# A nanobody against a bacterial deaminase-reductase domain protein

## The starting design

The target is a Bacteroidota protein containing a bifunctional deaminase-reductase C-terminal domain.

Target sequence: MKKLILQEFISTDGFCADREKTTGFFDGTYNNIGNEITPHQEKLMESIDLILLGKETYKMFTNYWPDAGGEDSKIAEAMNRTPKIVFSGSLQEVQWGNHGNISLVTEDAITYITSLKQKEEKNMIMWGSISLAQSLLKANLIDEIQLVVVPVAIGKGYSLFPEDFKLFHLALSDHKIFSNGVALLTYKPQEVLRPI

Starting nanobody (VHH): QVQLQESGGGLVQAGESLRLSCAASGGTDDIVGMGWFRQAPGKEREFVASILIFMGKTYAMDFVKGRFTISRDNSKNTLYLQMNSLKPEDTAVYYCAARTKGGDYSDPSDYAYWGQGTQVTVSS

Predicted complex (target, then binder):
Amino acid sequence: MKKLILQEFISTDGFCADREKTTGFFDGTYNNIGNEITPHQEKLMESIDLILLGKETYKMFTNYWPDAGGEDSKIAEAMNRTPKIVFSGSLQEVQWGNHGNISLVTEDAITYITSLKQKEEKNMIMWGSISLAQSLLKANLIDEIQLVVVPVAIGKGYSLFPEDFKLFHLALSDHKIFSNGVALLTYKPQEVLRPI
Amino acid sequence: QVQLQESGGGLVQAGESLRLSCAASGGTDDIVGMGWFRQAPGKEREFVASILIFMGKTYAMDFVKGRFTISRDNSKNTLYLQMNSLKPEDTAVYYCAARTKGGDYSDPSDYAYWGQGTQVTVSS
Repeated sequence: MKKLILQEFISTDGFCADREKTTGFFDGTYNNIGNEITPHQEKLMESIDLILLGKETYKMFTNYWPDAGGEDSKIAEAMNRTPKIVFSGSLQEVQWGNHGNISLVTEDAITYITSLKQKEEKNMIMWGSISLAQSLLKANLIDEIQLVVVPVAIGKGYSLFPEDFKLFHLALSDHKIFSNGVALLTYKPQEVLRPI
Repeated sequence: QVQLQESGGGLVQAGESLRLSCAASGGTDDIVGMGWFRQAPGKEREFVASILIFMGKTYAMDFVKGRFTISRDNSKNTLYLQMNSLKPEDTAVYYCAARTKGGDYSDPSDYAYWGQGTQVTVSS
């Protein structure tokens, strides 16, 4: 199976980052959000052959996952062994602790990922950046969107979707509702995202 | 560089509650996790609870589960510990700590930054 999955934590009013460009409303205010979705993440990572990262997500992940040891066992193992590509025009090099299965692509991400999907039978996942995710949506490169809906509304922030676009249809393909109020919703785009 | 400042400690009676706060300032961009440790007189510093910042995961020792809740307000870079149903054996200095790498969330040596501590005293 070959598909590109975009997974994002999102507020009920549609934001993936707050006004200060942080994801803090996901990271502990609602104790156990990460703990509740861990079984899903463990199973998901079993099916992933390639991880795609923007610069900011790479920086966050490379500080944690290479040294995570055994305490986050299955997810850390999967994150460390799975090949990773970082898309950035500004980075000179990338590292992932001592694991060595990471590469940097400085050319256009849309062109590179388009070619990758045409030539490879790999299941791929990305978590951001928001700008990379929006670019891939506009290019019709995202096959599946997994929204981890956190039961908060923040009123202002940075949306997963670009501003000023035409109605964009999604089909629900799966859902999981957790006792803490988190909803994991899996959608497939039905059309190309187009600006107004 | 990173500075951690605890507050909210004090003297309470058994069964009461306290909420500890830890304000983080300085170069906080590399922090991946924060936690609470405590040290009773004559004992070693022991892990209480921690939070992984970017994934919303928390870890807590069994002796505090159901009574203490760790949380964080990212807009203020502030870590909290809500302590309910306090017991005299919870009497200790409580320390806020931050780590910049993965590792063992319960090992003090994996935490790069520490606050000065806040005293919690629970009388019977």

Residues are numbered sequentially along each chain, not by an antibody scheme. All structures and outcomes here come from computational prediction rather than experiment.

The nanobody engages mainly through CDR2. Its Phe54 sits against the target's Met60, Phe61, Tyr64 and Trp65, a hydrophobic helical patch whose Tyr64 also meets the nanobody's Val32 and Leu52. Lys57 and Tyr59 of CDR2 make polar contacts with target Asp72, and framework Arg72 pairs with target Asp27. In CDR3, Gly102 and Gly103 form backbone hydrogen bonds with target Asn63 and Asp67, respectively.

Each step mutates the parent sequence, meaning the best design so far, and is compared with it.

## Step 1: Ile53Ala + Met55Pro

With Ile53Ala + Met55Pro, predicted affinity decreases sharply. Ile53 only grazes target Asp27, whereas Met55 contacts target Trp65 and forms a backbone hydrogen bond with target Gly34. The variant cannot be placed reliably. Proline, rigid and lacking an amide hydrogen, may distort CDR2, although it is not tested alone.

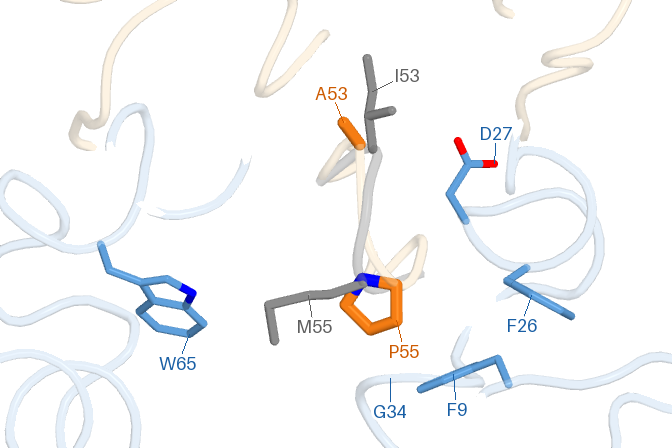
Met55Pro and Ile53Ala overlaid on the parent's pose near target Asp27, Gly34 and Trp65, with old side chains gray, new ones orange and target residues blue. In every panel, a dashed line is a polar contact in that particular model; a bond that most other predictions lack is treated as absent in the text.

## Step 2: Ile53Trp + Met55Pro + Gly102Leu

Ile53Trp + Met55Pro + Gly102Leu scores far below the parent sequence, again without a dependable pose. Failure with both small and large residues at 53 casts suspicion on the shared proline, but leucine could also disturb the backbone bond between Gly102 and target Asn63.

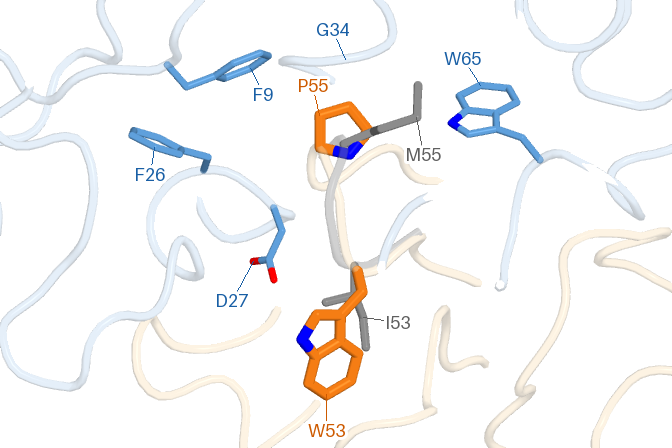
Met55Pro and Ile53Trp overlaid on the parent's pose near target Asp27, Gly34 and Trp65.

## Step 3: Gly56Ser

Gly56Ser increases predicted affinity. Glycine merely brushes the target, while serine rests against its Asn31 and Ile33 and makes backbone hydrogen bonds with its Ile33 and Gly34. Framework Arg72 gains a backbone bond to target Gly28. Closer backbone pairing plausibly explains the gain, and the mutation is carried forward.

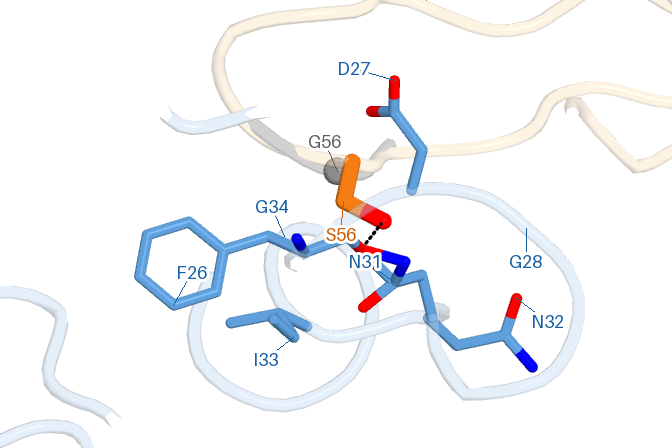
Gly56Ser beside target Asn31, Ile33 and Gly34.

## Step 4: Lys57Leu

Lys57Leu is predicted to destabilize the complex severely. Lysine lies along target Gly34 and Asn35, hydrogen-bonds to target Thr38 and forms a salt bridge with target Asp72. Leucine can make neither polar contact, which may be why no reliable pose emerges in this background.

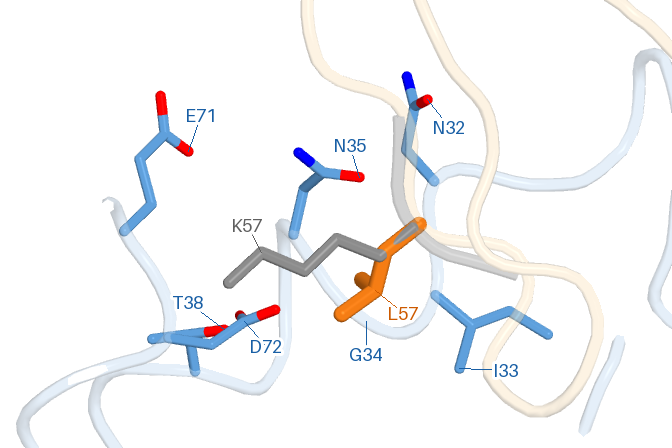
Lys57Leu overlaid on the parent's pose near target Gly34, Asn35, Thr38 and Asp72.

## Step 5: Met55Pro + Lys57Met

Predicted affinity is much lower with Met55Pro + Lys57Met. Methionine approximates lysine's length without the charge that pairs with target Asp72, and proline again replaces a contact with target Trp65. The placement is uncertain, and either mutation could be responsible.

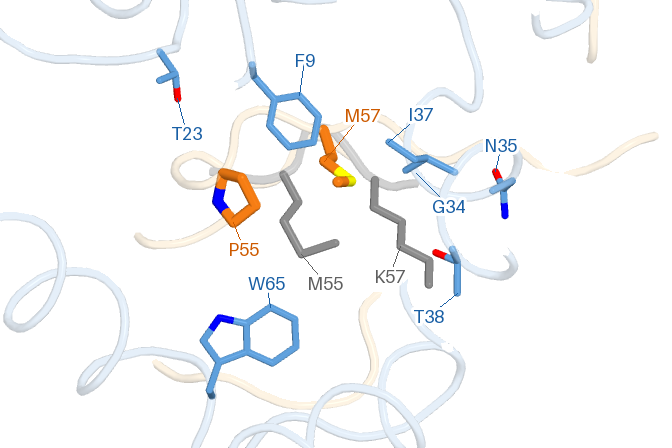
Lys57Met and Met55Pro near target Gly34, Thr38 and Trp65.

## Step 6: Leu52Ile + Lys57Leu + Tyr105Arg

Leu52Ile + Lys57Leu + Tyr105Arg is predicted to bind more tightly and becomes the parent sequence. The pose shifts. Ile52 keeps the contact with target Tyr64, and Leu57 settles against target Phe9 and Gly34. In CDR3, Tyr105 had touched and hydrogen-bonded to target Glu71; arginine forms salt bridges with both that residue and target Asp72. Thr58 gains a backbone bond to target Gly34 as Met55 loses its own.

The leucine that failed alone is thus accommodated, perhaps because Arg105 takes over the pairing with the acidic loop. The individual contributions are not separated here.

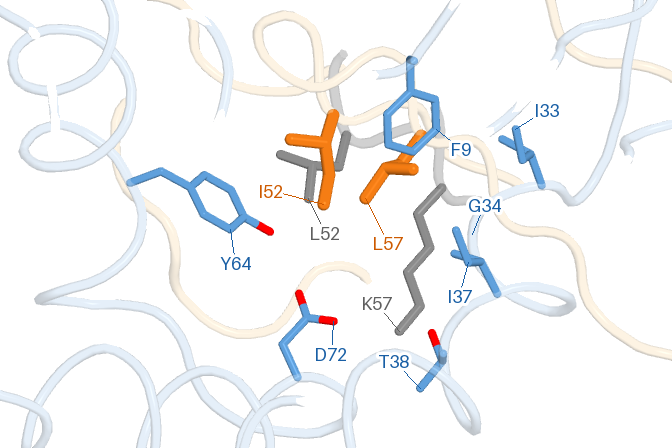
Lys57Leu and Leu52Ile with target Phe9, Gly34 and Tyr64.

## Step 7: Met55Asn + Ser56Gly

Met55Asn + Ser56Gly scores above the parent sequence, and both mutations are kept. Asn55 gives up methionine's contact with target Trp65, and Gly56 only skims the target Phe26 that serine touched. However, Phe54 regains target Trp65, lost in the shift, and Leu57 reaches target Ile37. Arg105 now touches target Glu71 without a salt bridge. The altered turn may let its hydrophobic neighbors seat better, suggesting that serine's earlier advantage depended on the pose.

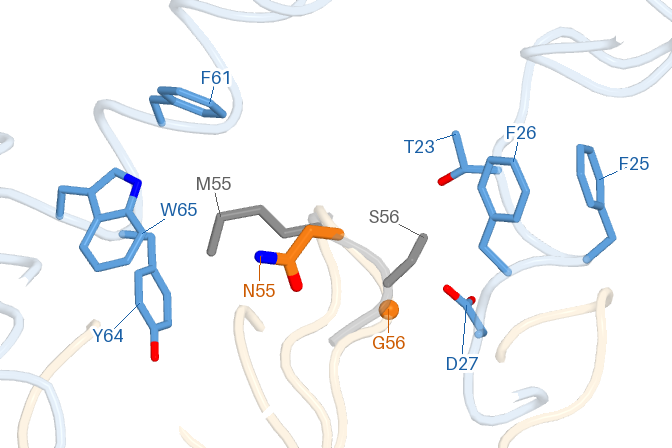
Ser56Gly and Met55Asn near target Phe26 and Trp65.

## Step 8: Arg105Tyr

The reversion Arg105Tyr lowers predicted affinity. Tyrosine touches target Glu71 and Asp72 but cannot replace the salt bridge to the latter, and Tyr59 loses its hydrogen bond to target Thr38. This single mutation supports a role for positive charge at 105.

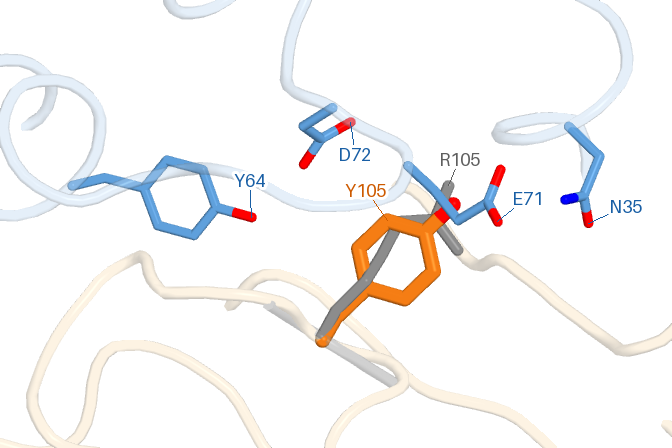
Arg105Tyr beside target Glu71 and Asp72.

## Step 9: Asp104Ser + Arg105Tyr

Asp104Ser + Arg105Tyr is predicted to bind more weakly. Residue 104 exchanges contact with target Gly70 for a hydrogen bond to target Glu71, which Ser106 also gains. These neutral bonds apparently cannot offset losing the salt bridge to target Asp72 and contacts with target Asn63, Asp67 and Thr38.

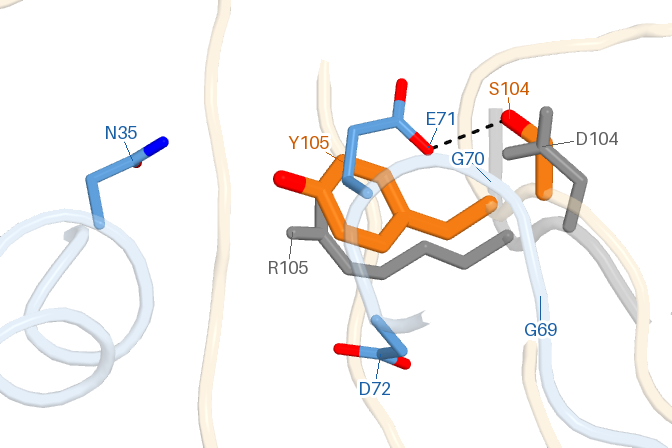
Arg105Tyr and Asp104Ser beside target Gly70, Glu71 and Asp72.

## Step 10: Gly103Ser

Predicted affinity decreases with Gly103Ser. Serine retains glycine's backbone hydrogen bonds to target Asp67 and Gly69, so the contacts do not explain the decline. The loop may need a conformation that glycine adopts more easily.

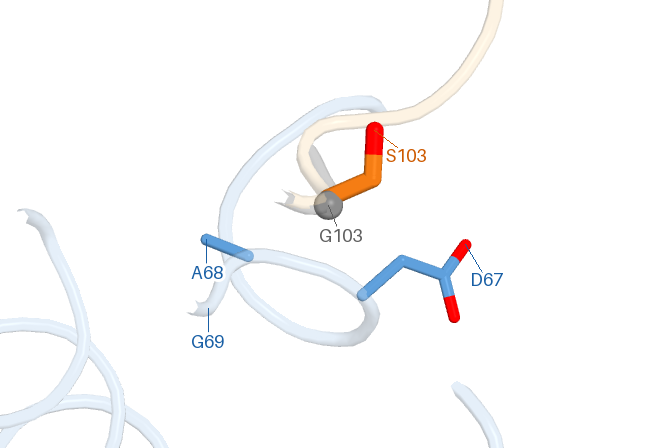
Gly103Ser against target Asp67, Ala68 and Gly69.

## Step 11: Gly103Asp

Gly103Asp scores below the parent sequence. The same backbone bonds persist, although Tyr59 loses its bond to target Thr38. Repulsion from target Asp67 is possible, but since neutral serine is also unfavorable, losing glycine is the simpler explanation.

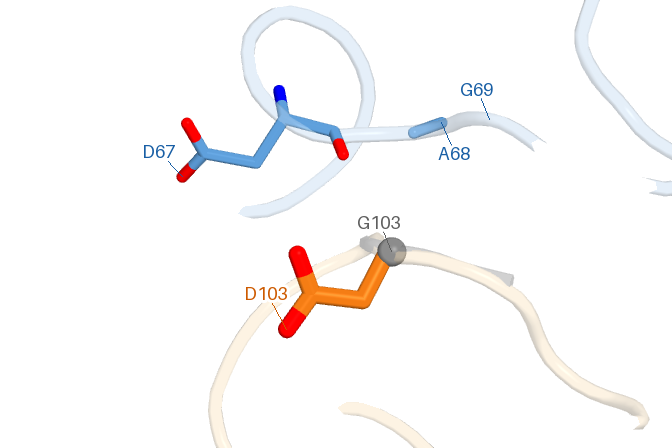
Gly103Asp against target Asp67, Ala68 and Gly69.

## Step 12: Asp29Ser

Asp29Ser leaves predicted affinity essentially unchanged. Neither side chain at this CDR1 position makes lasting contact with the target, and the parent sequence is retained.

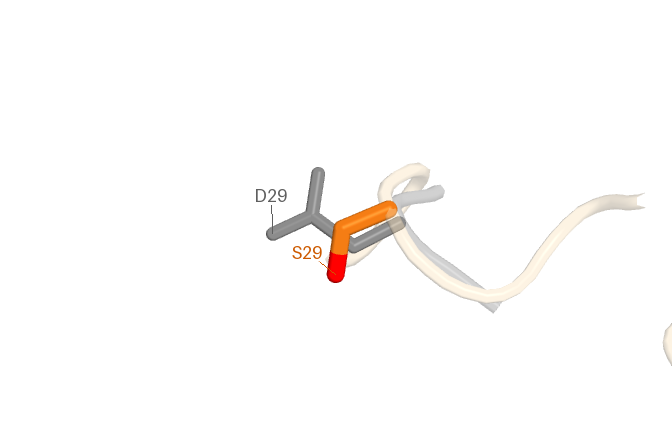
Asp29Ser, with no target residue close enough to be drawn.

## Step 13: Asp29Ser + Ser106Arg + Asp110Ser

Asp29Ser + Ser106Arg + Asp110Ser scores about level with the parent sequence. Positions 29 and 110 stay off the interface. Ser106 hardly reaches target Glu71, whereas Arg106 forms a salt bridge with it, as does Arg105. Ile51 loses target Asp27 and Tyr59 its bond to target Thr38, possibly cancelling the gains.

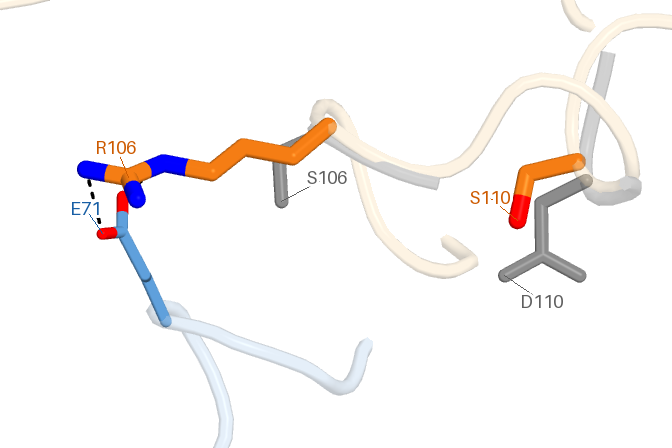
Ser106Arg and Asp110Ser with target Glu71.

## Step 14: Tyr59Gln + Gly103Arg

Tyr59Gln + Gly103Arg causes a large decrease in predicted affinity. Tyrosine lies over target Gly34 and Asn35 and hydrogen-bonds to target Thr38; glutamine turns to target Glu71 instead. Thr58 and Ala60 lose their bonds to target Gly34 and Asn35, and Leu57 leaves target Ile37. Arg103 preserves the backbone bonds at its position. Loosening around CDR2 probably adds to the cost of replacing glycine, though neither mutation is isolated.

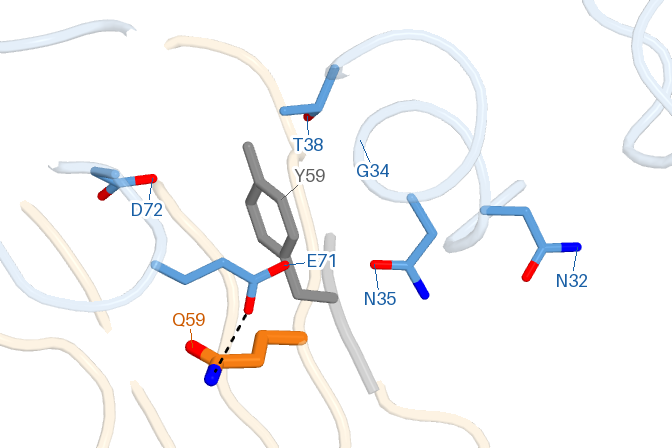
Tyr59Gln among target Gly34, Asn35, Thr38 and Glu71.

## Step 15: Ser106Arg + Asp110Ser

Predicted affinity holds steady with Ser106Arg + Asp110Ser. Arg106 again pairs with target Glu71, residue 110 makes no stable contact, and the same Ile51 and Tyr59 interactions disappear. Asp29Ser therefore seems to have masked no benefit in step 13.

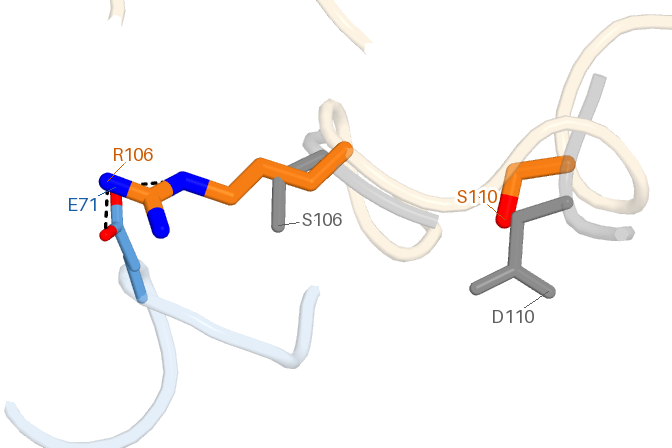
Ser106Arg and Asp110Ser shown with target Glu71.

## Step 16: Asp29Ser + Ser106Arg

Asp29Ser + Ser106Arg is predicted to bind about as tightly as the parent sequence, which stays in place. Ser29 remains uninvolved, and the salt bridge from Arg106 to target Glu71 recurs with the same Ile51 and Tyr59 losses. A second arginine here appears to bring no net advantage.

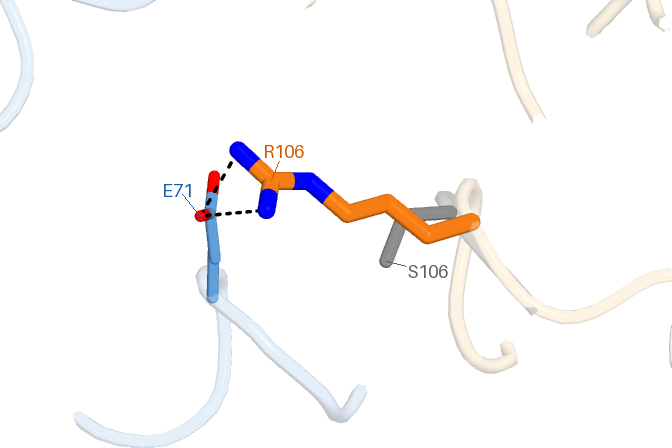
Ser106Arg beside target Glu71.

## Step 17: Phe54Met + Asp104Leu

Phe54Met + Asp104Leu is predicted to destabilize the complex strongly. Methionine reaches the same target residues as phenylalanine, and Leu104 extends its contact from target Gly70 to Gly69 and Glu71. Arg99 loses its packing against target Tyr64, and Tyr59 its bond to target Thr38. A flexible chain may fill the aromatic patch less well than a ring, or leucine may suit the polar loop poorly; the contacts cannot distinguish these causes.

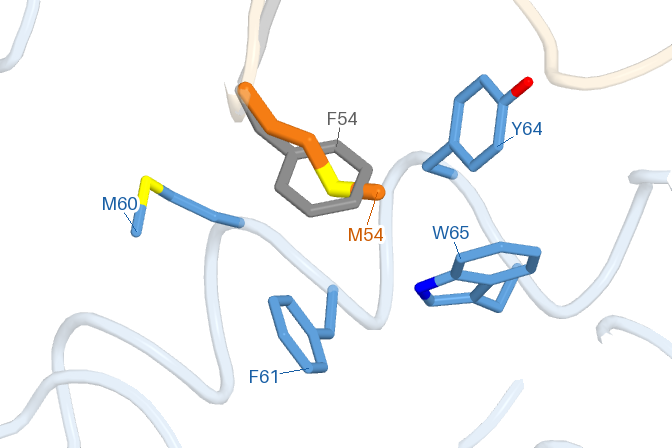
Phe54Met against target Met60, Phe61, Tyr64 and Trp65.

## The final design

The best design comes from step 7 and carries Leu52Ile + Met55Asn + Lys57Leu + Tyr105Arg, with position 56 back to glycine. Its predicted affinity is far higher than that of the start, and its interface is modelled with confidence.

Final nanobody: QVQLQESGGGLVQAGESLRLSCAASGGTDDIVGMGWFRQAPGKEREFVASIIIFNGLTYAMDFVKGRFTISRDNSKNTLYLQMNSLKPEDTAVYYCAARTKGGDRSDPSDYAYWGQGTQVTVSS

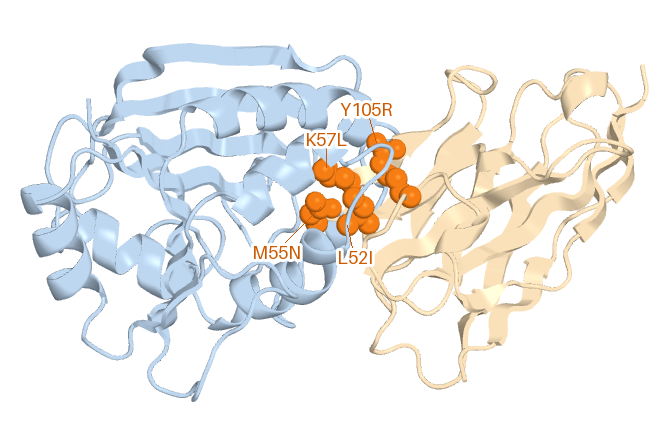
The final complex, with the target pale blue, the nanobody pale orange and side chains that differ from the start as orange spheres.

## What this target wants from a binder

The predictions favor hydrophobic CDR2 side chains: phenylalanine at 54 against the target's Met60, Phe61, Tyr64 and Trp65, an aliphatic residue at 52 beside its Tyr64, and leucine at 57 against its Phe9 and Ile37. Thr58, Tyr59 and Ala60 hold the target's stretch from Asn32 to Thr38 through hydrogen bonds and tyrosine packing, while framework Arg72 pairs with target Asp27. In CDR3, the predictions favor glycine at 103 for backbone pairing and arginine at 105 facing target Asp72.

They argue against a side chain at 103 and against removing Lys57 without another positive partner for target Asp72. Proline at 55 and replacements of Phe54 or Tyr59 also look risky, although each was tested only in combination. Extra positive charge at 106 and removal of the acids at 29 and 110 offer no predicted gain.